The target is a Fis family transcriptional regulator from Actinomycetes, possibly a single domain of it.

Target sequence (residues cited without a prefix): MLSDREIAILEFERRWWLDTSAKNEHIRGEFGVDPVRYFQQLNRLIERPEALDFDPVLVRMLLRRRDEEL

Starting antibody Fv (heavy chain H: and light chain L:, each numbered sequentially): VH: QVQLVQSGAEVKKPGSSVKVSCKASGYNYSNFNFNWVRQAPGQGLEYLGIILLAYGMTNYNEKFKGRVTITADKSTSTAYMELSSLRSEDTAVYYCARINTDELPGSKGKDVWGQGTMVTVSS VL: DVVMTQSPLSLPVTLGQPASISCRSSQSLLNDDGVQLLYWFQQRPGQSPRRLIYQASNRDSGVPDRFSGSGSGTDFTLKISRVEAEDVGVYYCMQVVDDSLTFGQGTKLEIK

The two are predicted to dock like this:
């Protein structure tokens, strides 16, 4: 089962963020954590089967963006 | 199985810089976060900072801000820690490590530590 | 800044006897999800550290049952029910905050 925080992270990622600086500012405001901590949590979350079940299109997109060619 | 292999020992003069490398061997580099921790002889562990390989994001212990720079090369799965303006109290073993501390409930994978790199700062 | 204080700093123990190591933090380590952000590490002589306990009370895989972690908020304890020769080393607690990890000073466990 996904925790409330994990669901909030996925719902936050559903928003279309065009500006990384603006996203990081909202992360600090909405989650009360440094963006490095947020992205550590996101990175672990998107590998979980429960996250894929919650929103397969979003999770596949996030995995693709994370795993882009070096 | 992921291993972390660090560059060899260094002897440096005060005021110079050192750059220690840490190469991850194994496949899953996209999940790799490189933490840097040091240990002066006979002393405890001290955290320096982290880089998230996938995102290129860094965070530093405030004590070392302005002197420490952590970078990574995704193509070689290698992280680097550079410490500038070296002093004798910077003499230590420097470790890189993957430590899962993401604040989410539950366990995620065993920690992985490099072998350590001795950096000696002497006149 | 979160200050982590371990006691004792030196712990001589007779083989087969229990050992207890205390870790106190200057502020609560409980997050909004009910997770205690406290970790225990072991460093055997001449080796890199390794994690024993995550999130206050959970043993990592391969860690013997004689190790247990407990506590909440600001006060945490690592216990070894029966000390064995291989347990010699330095034990560190570590906390996680948004911008830094902080280790305790370490507790050196020795066989007397």
């Amino acid at each position: 089962m996904l925790s409330d925080r994990e669901i909030a992270i996925l719902e936050f990622e559903r928003r279309w963020w065009l500006d990384t600086s603006a996203k990081n500012e909202h992360i600090r405001g909405e989650f009360g954590v440094d963006p490095v901590r947020y992205f550590q949590q996101l990175n672990r979350l998107i590998e979980r089967p429960e996250a894929l079940d919650f929103d397969p299109v979003l999770v596949r997109m996030l995995l693709r963006r994370r795993d882009e060619e070096l | 199985q992921v291993q972390l292999v660090q560059s060899g020992a260094e002897v440096k003069k005060p005021g110079s810089s050192v750059k220690v490398s840490c190469k991850a061997s194994g496949y899953n580099y996209s999940n790799f976060n490189f933490n840097w921790v040091r240990q002066a002889p006979g002393q405890g562990l001290e955290y320096l900072g982290i880089i998230l390989l996938a995102y290129g994001m860094t965070n530093y212990n405030e004590k070392f801000k302005g002197r420490v720079t952590i970078t990574a090369d995704k193509s070689t799965s290698t992280a680097y820690m550079e410490l500038s303006s070296l002093r004798s109290e910077d003499t230590a073993v420097y470790y890189c490590a993957r430590i899962n501390t993401d604040e989410l409930p539950g366990s995620k994978g065993k920690d992985v530590w490099g072998q350590g790199t001795m950096v000696t700062v002497s006149s | 800044d979160v200050v982590m204080t371990q006691s004792p700093l030196s712990l001589p123990v007779t083989l087969g006897q229990p050992a207890s190591i205390s870790c106190r933090s200057s502020q609560s380590l409980l997050n909004d999800d009910g997770v205690q952000l406290l970790y225990w590490f072991q460093q055997r002589p001449g080796q890199s550290p390794r994690r024993l306990i995550y999130q206050a009370s959970n043993r990592d895989s391969g860690v013997p049952d004689r190790f247990s972690g407990s506590g909440s908020g600001t006060d945490f304890t690592l216990k070894i029910s029966r000390v064995e020769a291989e347990d010699v080393g330095v034990y560190y607690c570590m906390q996680v905050v948004d911008d830094s990890l902080t280790f305790g000073q370490g507790t050196k466990l020795e066989i007397k």

All structures and effects on binding described here are computed, not measured.

Mutant 1, with proline in place of H:Asp102 and lysine in place of H:Leu104 in CDR-H3, scores below the parent sequence. In the parent, H:Asp102 forms a salt bridge with Arg44, and H:Leu104 rests against Glu6, Gln41 and Arg44. Removing an acid and adding a positive charge beside Arg44 may be unfavorable, but the mutant cannot be placed reliably on the target.

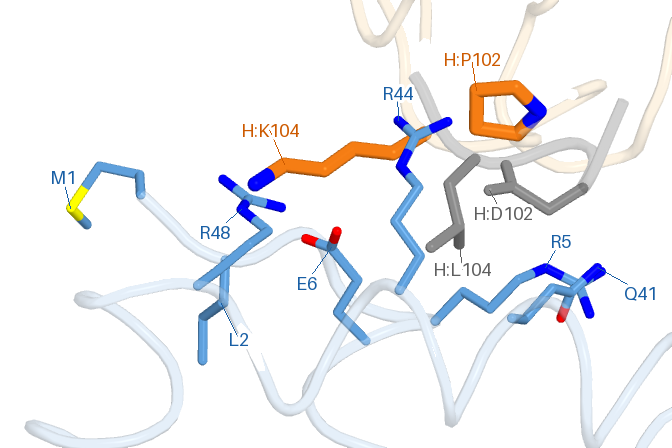
Proline in place of H:Asp102 and lysine in place of H:Leu104, overlaid on the parent pose near Glu6, Gln41 and Arg44, with old side chains gray, new ones orange and target residues blue. Only one of the repeated predictions is pictured each time, with dashes for its possible hydrogen bonds; the text goes by what most predictions agree on, which may be fewer bonds.

Mutant 2 has isoleucine in place of H:Met57 in CDR-H2 and leucine in place of H:Asp102, and scores about level with the parent. H:Ile57 covers Pro35, Val36 and Phe39, as methionine does. The binder adopts a different pose, in which H:Leu102 lies against Val36 and makes a backbone hydrogen bond with Gln40, perhaps offsetting the lost Arg44 salt bridge.

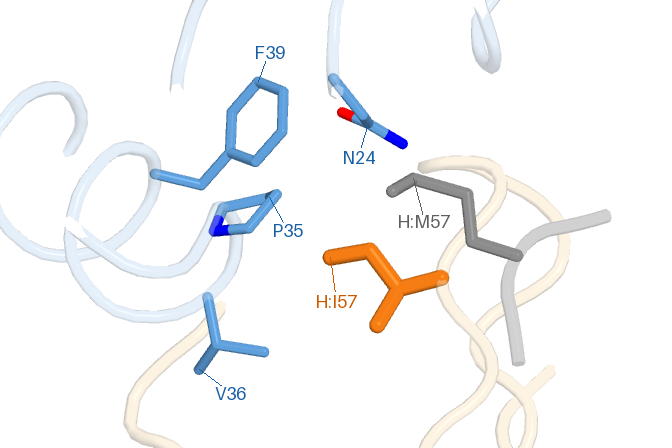
Isoleucine in place of H:Met57 beside Pro35, Val36 and Phe39, with the parent overlaid on the mutant's pose.

In mutant 3, with glycine in place of H:Asn31 in CDR-H1 and asparagine in place of H:Leu104, the modelled interaction gets weaker. Its pose is uncertain. Glycine has no side chain to reproduce the hydrogen bonds of H:Asn31 with Glu47 and Arg66, although the loss of leucine could also contribute.

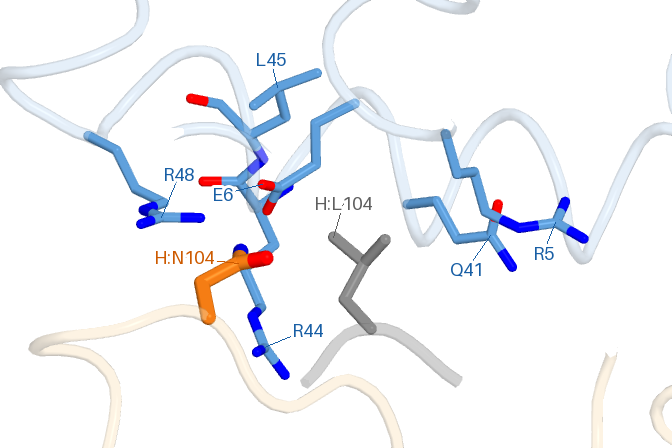
Asparagine in place of H:Leu104, overlaid on the parent pose near Glu6, Gln41 and Arg44.

Mutant 4 carries only asparagine in place of H:Asp102 and underperforms in silico. No dependable pose emerges. Because asparagine keeps roughly the shape of aspartate without its charge, the result suggests that the Arg44 salt bridge matters in the parent's binding mode.

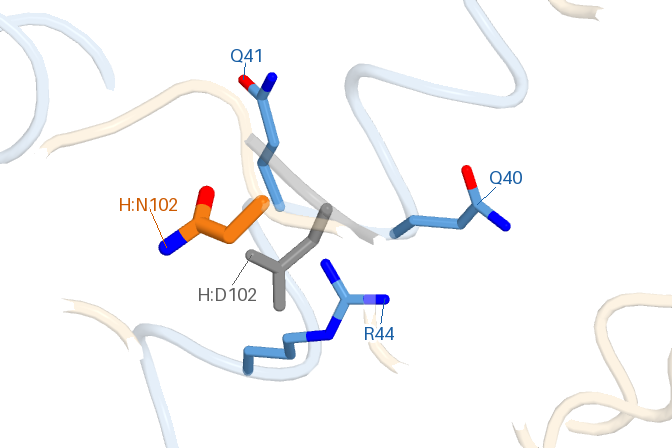
Asparagine in place of H:Asp102, with Gln40, Gln41 and Arg44.

Mutant 5 combines asparagine in place of H:Tyr55 in CDR-H2 with tyrosine in place of L:Asp99 in CDR-L3, and scores below the parent. The H:Tyr55 ring lies against Phe39, Asn43 and Arg66, whereas L:Asp99 only grazes Arg37. Losing that broad aromatic surface is a plausible cost, but the new contacts are unresolved and neither mutation is tested alone.

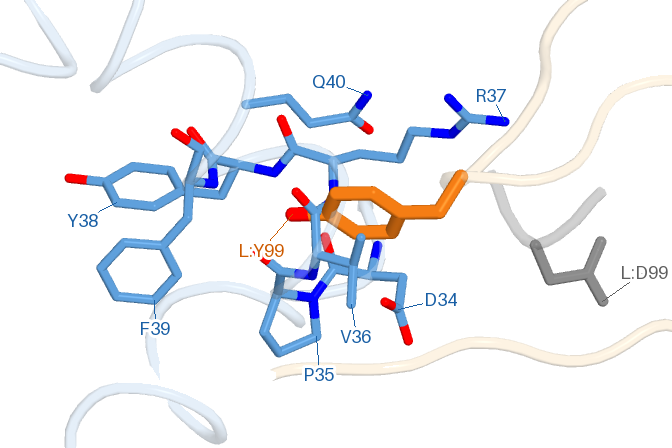
Tyrosine in place of L:Asp99, overlaid on the parent pose near Asp34, Val36 and Arg37.

Tyrosine in place of L:Asp98 in CDR-L3 leaves the modelled interaction of mutant 6 essentially unchanged. Both residues make a backbone hydrogen bond with Arg37, which may explain the tolerance. Elsewhere, gains such as a salt bridge from H:Glu103 to Arg37 accompany a loss of CDR-H2 contact with Arg66.

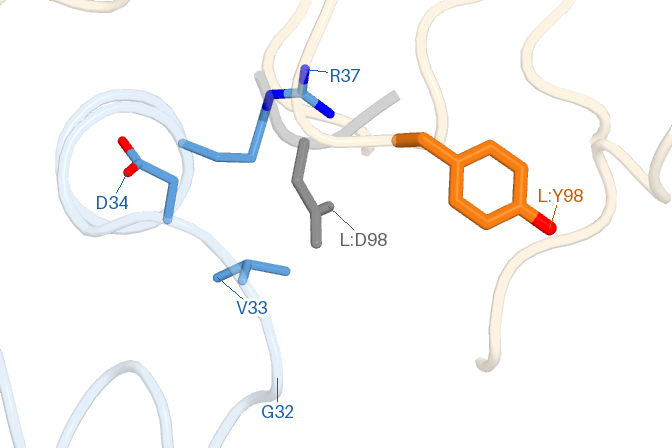
Tyrosine in place of L:Asp98, with Gly32, Val33, Asp34 and Arg37.

Mutant 7, with tyrosine in place of L:Val97 in CDR-L3, performs much like the parent in silico. Valine has no consistent contact with the target and the larger ring only brushes Arg37, so this position appears peripheral. H:Tyr55 gains a hydrogen bond to Asn43 but loses contact with Arg66.

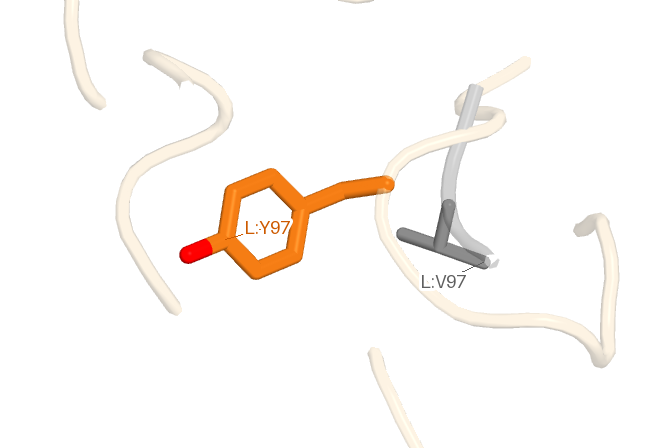
Tyrosine in place of L:Val97, with no target residue near enough to draw.

With aspartate in place of H:Pro105 in CDR-H3 and tyrosine in place of L:Val97, mutant 8 scores below the parent. The tyrosine is tolerated alone, which points to the proline mutation. H:Pro105 makes a backbone hydrogen bond with Arg44, and its rigid ring may shape the loop for this, though the mutant has no reliable pose to check.

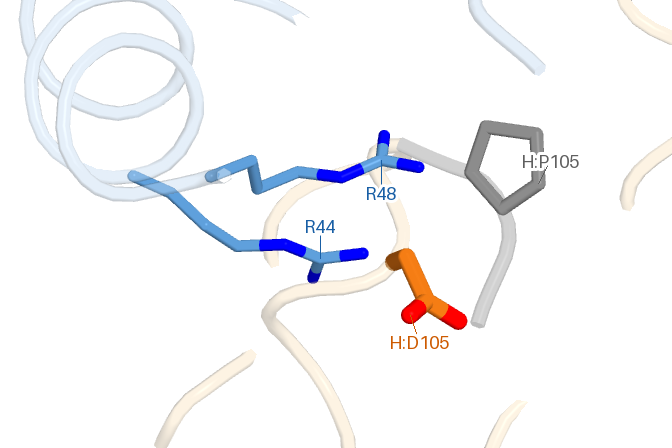
Aspartate in place of H:Pro105, overlaid on the parent pose near Arg44 and Arg48.

Mutant 9 has glutamine in place of H:Leu52 in CDR-H2 and tryptophan in place of L:Asp98, and its modelled interaction gets weaker. H:Leu52 nestles against Val36, Phe39 and Gln40, a largely nonpolar surface that probably suits an amide less well. The mutant's placement is uncertain, and the bulky tryptophan may also play a part.

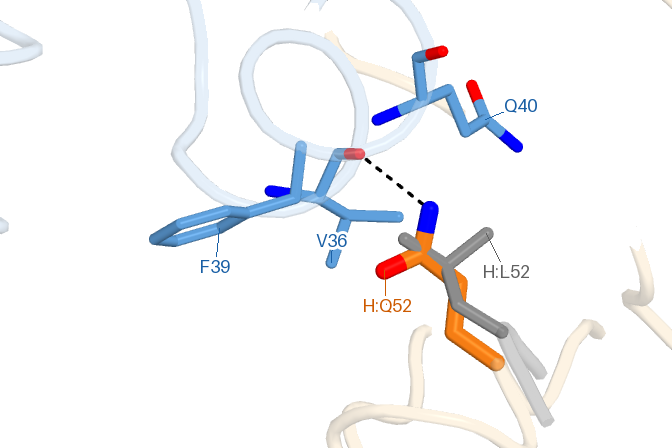
Glutamine in place of H:Leu52, with Val36, Phe39 and Gln40.

Mutant 10 pairs histidine in place of H:Lys108 in CDR-H3 with asparagine in place of L:Asp33 in CDR-L1, and scores about the same as the parent. H:Lys108 scarcely reaches Arg44, while L:Asp33 forms a salt bridge with Arg5. That bridge may be dispensable, but without a well-defined mutant pose the contacts cannot explain the tie.

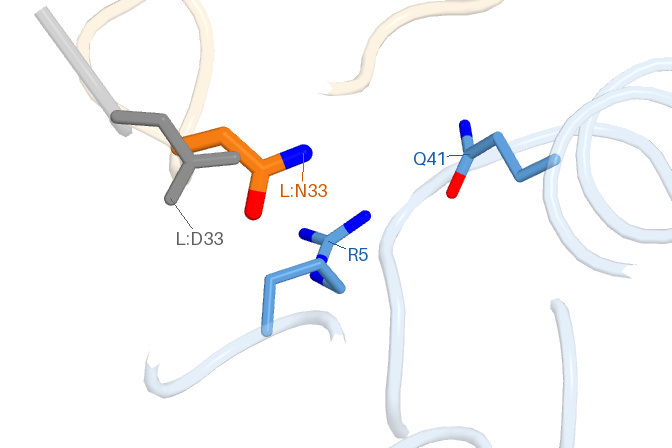
Asparagine in place of L:Asp33, with Arg5 and Gln41.

In mutant 11, serine in place of L:Asp32 in CDR-L1 and glutamate in place of L:Asp98 make little difference to the modelled interaction. L:Ser32 stays at the fringe of Arg5, and L:Glu98 keeps the backbone hydrogen bond with Arg37. A salt bridge from H:Glu103 to Arg37 appears, with no evident net benefit.

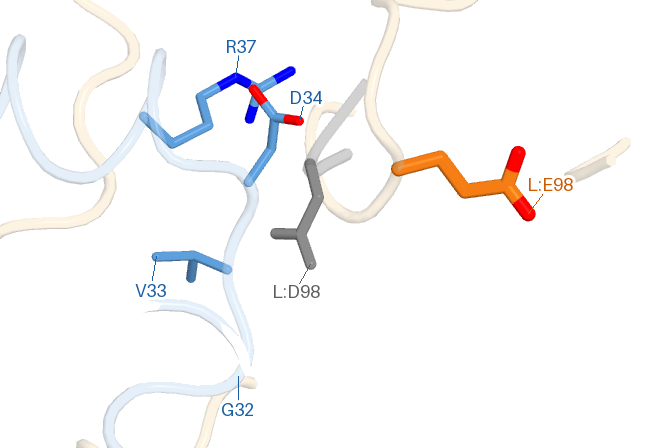
Glutamate in place of L:Asp98, with Gly32, Val33, Asp34 and Arg37.

Mutant 12, carrying serine in place of H:Asp102 and isoleucine in place of H:Leu104, underperforms in silico. Serine cannot form the Arg44 salt bridge, and isoleucine branches closer to the backbone than leucine, which could alter the fit against Gln41 and Arg44. Both explanations are tentative because the pose is unresolved.

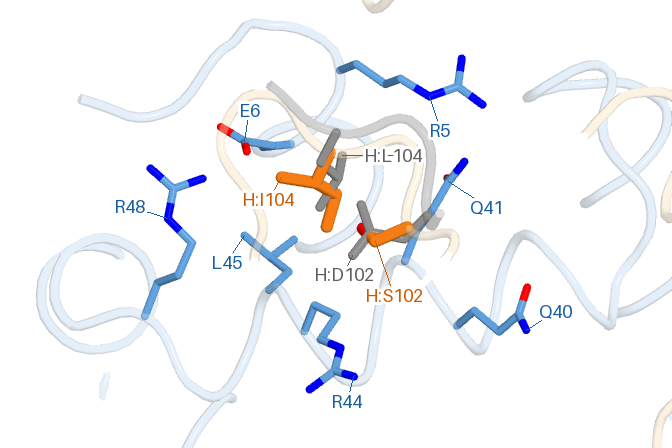
Serine in place of H:Asp102 and isoleucine in place of H:Leu104, with Gln40, Gln41 and Arg44.

Serine in place of H:Thr101 in CDR-H3 leaves mutant 13 scoring on a par with the parent, which is still the starting sequence. The threonine's hydrogen bond to Arg37 gives way to a marginal contact, suggesting that this bond contributes little.

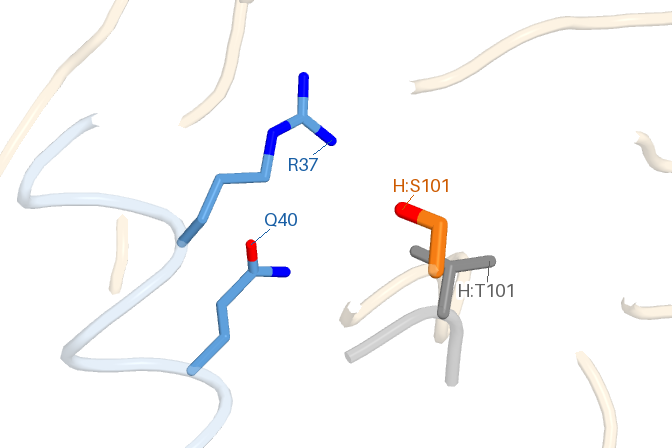
Serine in place of H:Thr101, with Arg37 and Gln40.

Mutant 14 has valine in place of H:Met57 and serine in place of L:Val96 in CDR-L3, and scores far above the parent. The compact valine keeps methionine's contacts with Pro35, Val36 and Phe39, while L:Ser96 makes a backbone hydrogen bond with Arg37, which L:Val96 only skims. H:Ile50 now meets Val36, whereas H:Ala54 leaves Arg66 and H:Asp102 leaves Gln40 and Gln41. A closer fit around Val36 and Arg37 may account for the gain, although the mutations cannot be credited separately. This mutant becomes the parent sequence.

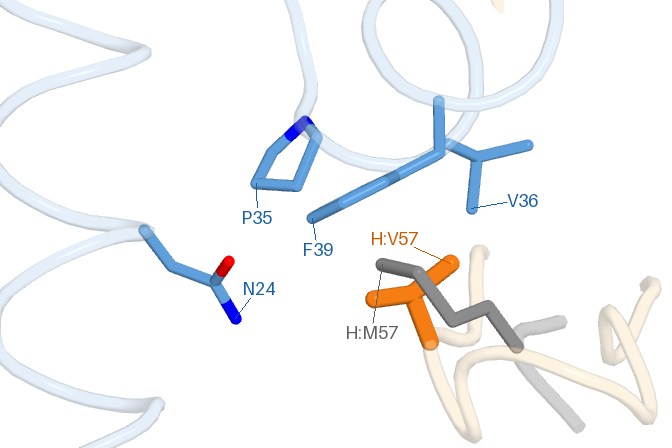
Valine in place of H:Met57, with Pro35, Val36 and Phe39.

Mutant 15, with asparagine in place of H:Leu104 and tyrosine in place of L:Asp99, roughly matches the new parent in silico. Asparagine gives up leucine's contact with Arg44, while H:Glu103 gains a salt bridge to that arginine. In this parent, L:Asp99 pairs with Arg37 but sits close to the like-charged Asp34. Tyrosine instead lies against Arg37 and Gln40, so the lost attraction and relieved repulsion may cancel.

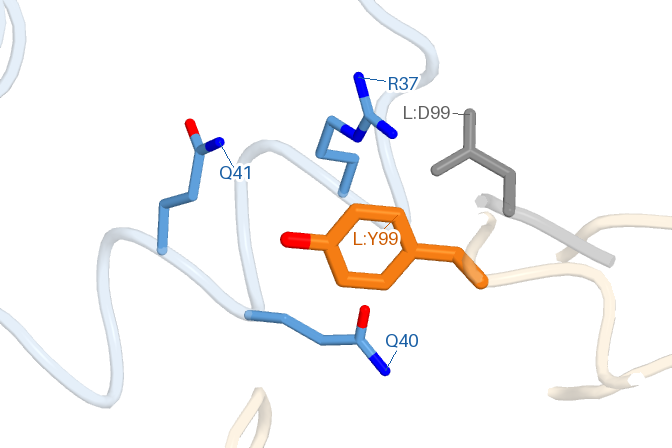
Tyrosine in place of L:Asp99 near Arg37, Gln40 and Gln41, with the parent overlaid on the mutant's pose.

In mutant 16, with glutamate in place of L:Asp98 and threonine in place of L:Asp99, the modelled interaction gets much stronger. L:Glu98 retains the backbone hydrogen bond with Arg37. L:Thr99 exchanges the Arg37 salt bridge for a hydrogen bond and fits against Asp34 and Val36 without charge repulsion, while H:Glu103 gains a salt bridge to Arg44. A small, neutral, polar residue plausibly suits this mixed-charge site, but no mutant isolates the threonine. Both mutations pass into the parent sequence.

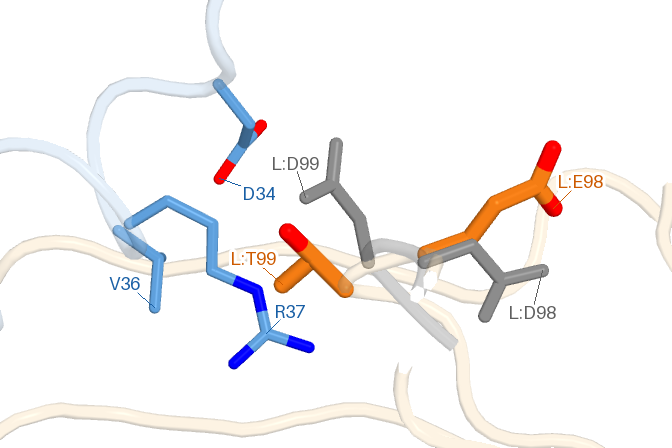
Glutamate in place of L:Asp98 and threonine in place of L:Asp99, with Asp34, Val36 and Arg37.

Mutant 17 combines arginine in place of H:Ser30 in CDR-H1 with glycine in place of H:Leu104, and scores about level with the parent. Serine hydrogen-bonds to Arg66 and Asp67, whereas arginine forms a salt bridge with Asp67 but brings positive charge close to Arg66. Glycine loses most of leucine's contact with Arg44, and H:Glu103 loses its links to Arg37, Gln41 and Arg44. These changes seem to balance.

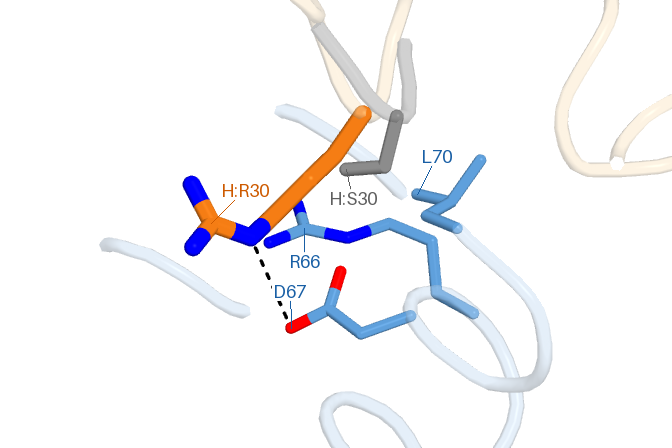
Arginine in place of H:Ser30, with Arg66, Asp67 and Leu70.

Mutant 18, with leucine in place of H:Tyr29 in CDR-H1, outperforms the parent in silico and is retained. Tyrosine has no persistent target contact in this parent and leucine only grazes Leu70, so direct contacts do not explain the gain. The neighboring loops may settle differently: H:Asn31 gains a hydrogen bond to Asn43 and H:Leu53 reaches Leu70. Meanwhile, H:Ser30 loses its Arg66 hydrogen bond and its packing against Asp67, and H:Glu103 loses its Arg44 salt bridge.

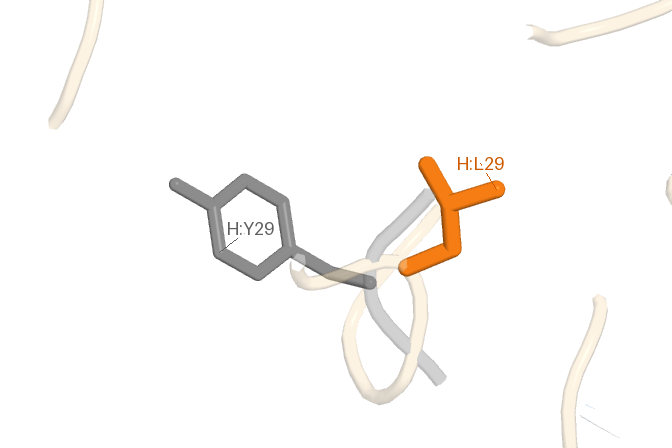
Leucine in place of H:Tyr29, with no target residue near enough to draw.

Mutant 18 is the best design overall and scores far above the starting sequence. It carries H:Leu29, H:Val57, L:Ser96, L:Glu98 and L:Thr99, and its interface is predicted with confidence.

Final sequence: VH: QVQLVQSGAEVKKPGSSVKVSCKASGYNLSNFNFNWVRQAPGQGLEYLGIILLAYGVTNYNEKFKGRVTITADKSTSTAYMELSSLRSEDTAVYYCARINTDELPGSKGKDVWGQGTMVTVSS VL: DVVMTQSPLSLPVTLGQPASISCRSSQSLLNDDGVQLLYWFQQRPGQSPRRLIYQASNRDSGVPDRFSGSGSGTDFTLKISRVEAEDVGVYYCMQSVETSLTFGQGTKLEIK

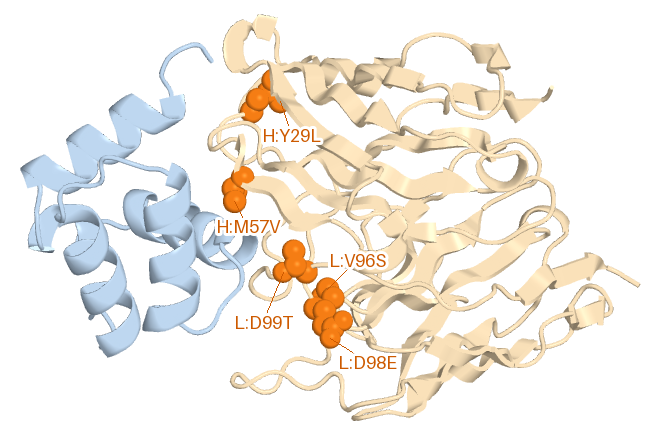
The whole final complex, with the target pale blue, the binder pale orange and side chains that differ from the start as orange spheres.

The predictions favor a binder that covers the target's helical patch of Pro35, Val36 and Phe39 with nonpolar side chains. H:Ile50, H:Leu52 and the compact H:Val57 supply aliphatic surface, while the aromatic H:Tyr55 spans Phe39, Asn43 and Arg66. Beside this patch, the favored CDR-L3 has small, uncharged polar residues, L:Ser96 and L:Thr99, though each arrives with a second mutation. Arg37 is held by backbone hydrogen bonds from L:Ser96 and L:Glu98, and the latter position also accepts aspartate or tyrosine in the starting background.

At Arg44, the predictions favor an acid, H:Asp102, with H:Pro105 preserved nearby. H:Ser30 and H:Asn31 provide hydrogen bonds to Asn43, and leucine is preferred to tyrosine at the adjacent H:Leu29 position. The framework residue H:Lys74, never varied, bonds to the backbone of Arg65, Arg66 and Glu68.

The clearest change to avoid is neutralizing H:Asp102, which is tolerated only in a mutant with a different pose. Paired mutations argue more tentatively against polar amides in place of H:Leu52 or H:Tyr55, glycine in place of H:Asn31, aspartate in place of H:Pro105, and an acid facing the target's Asp34 where L:Thr99 now sits.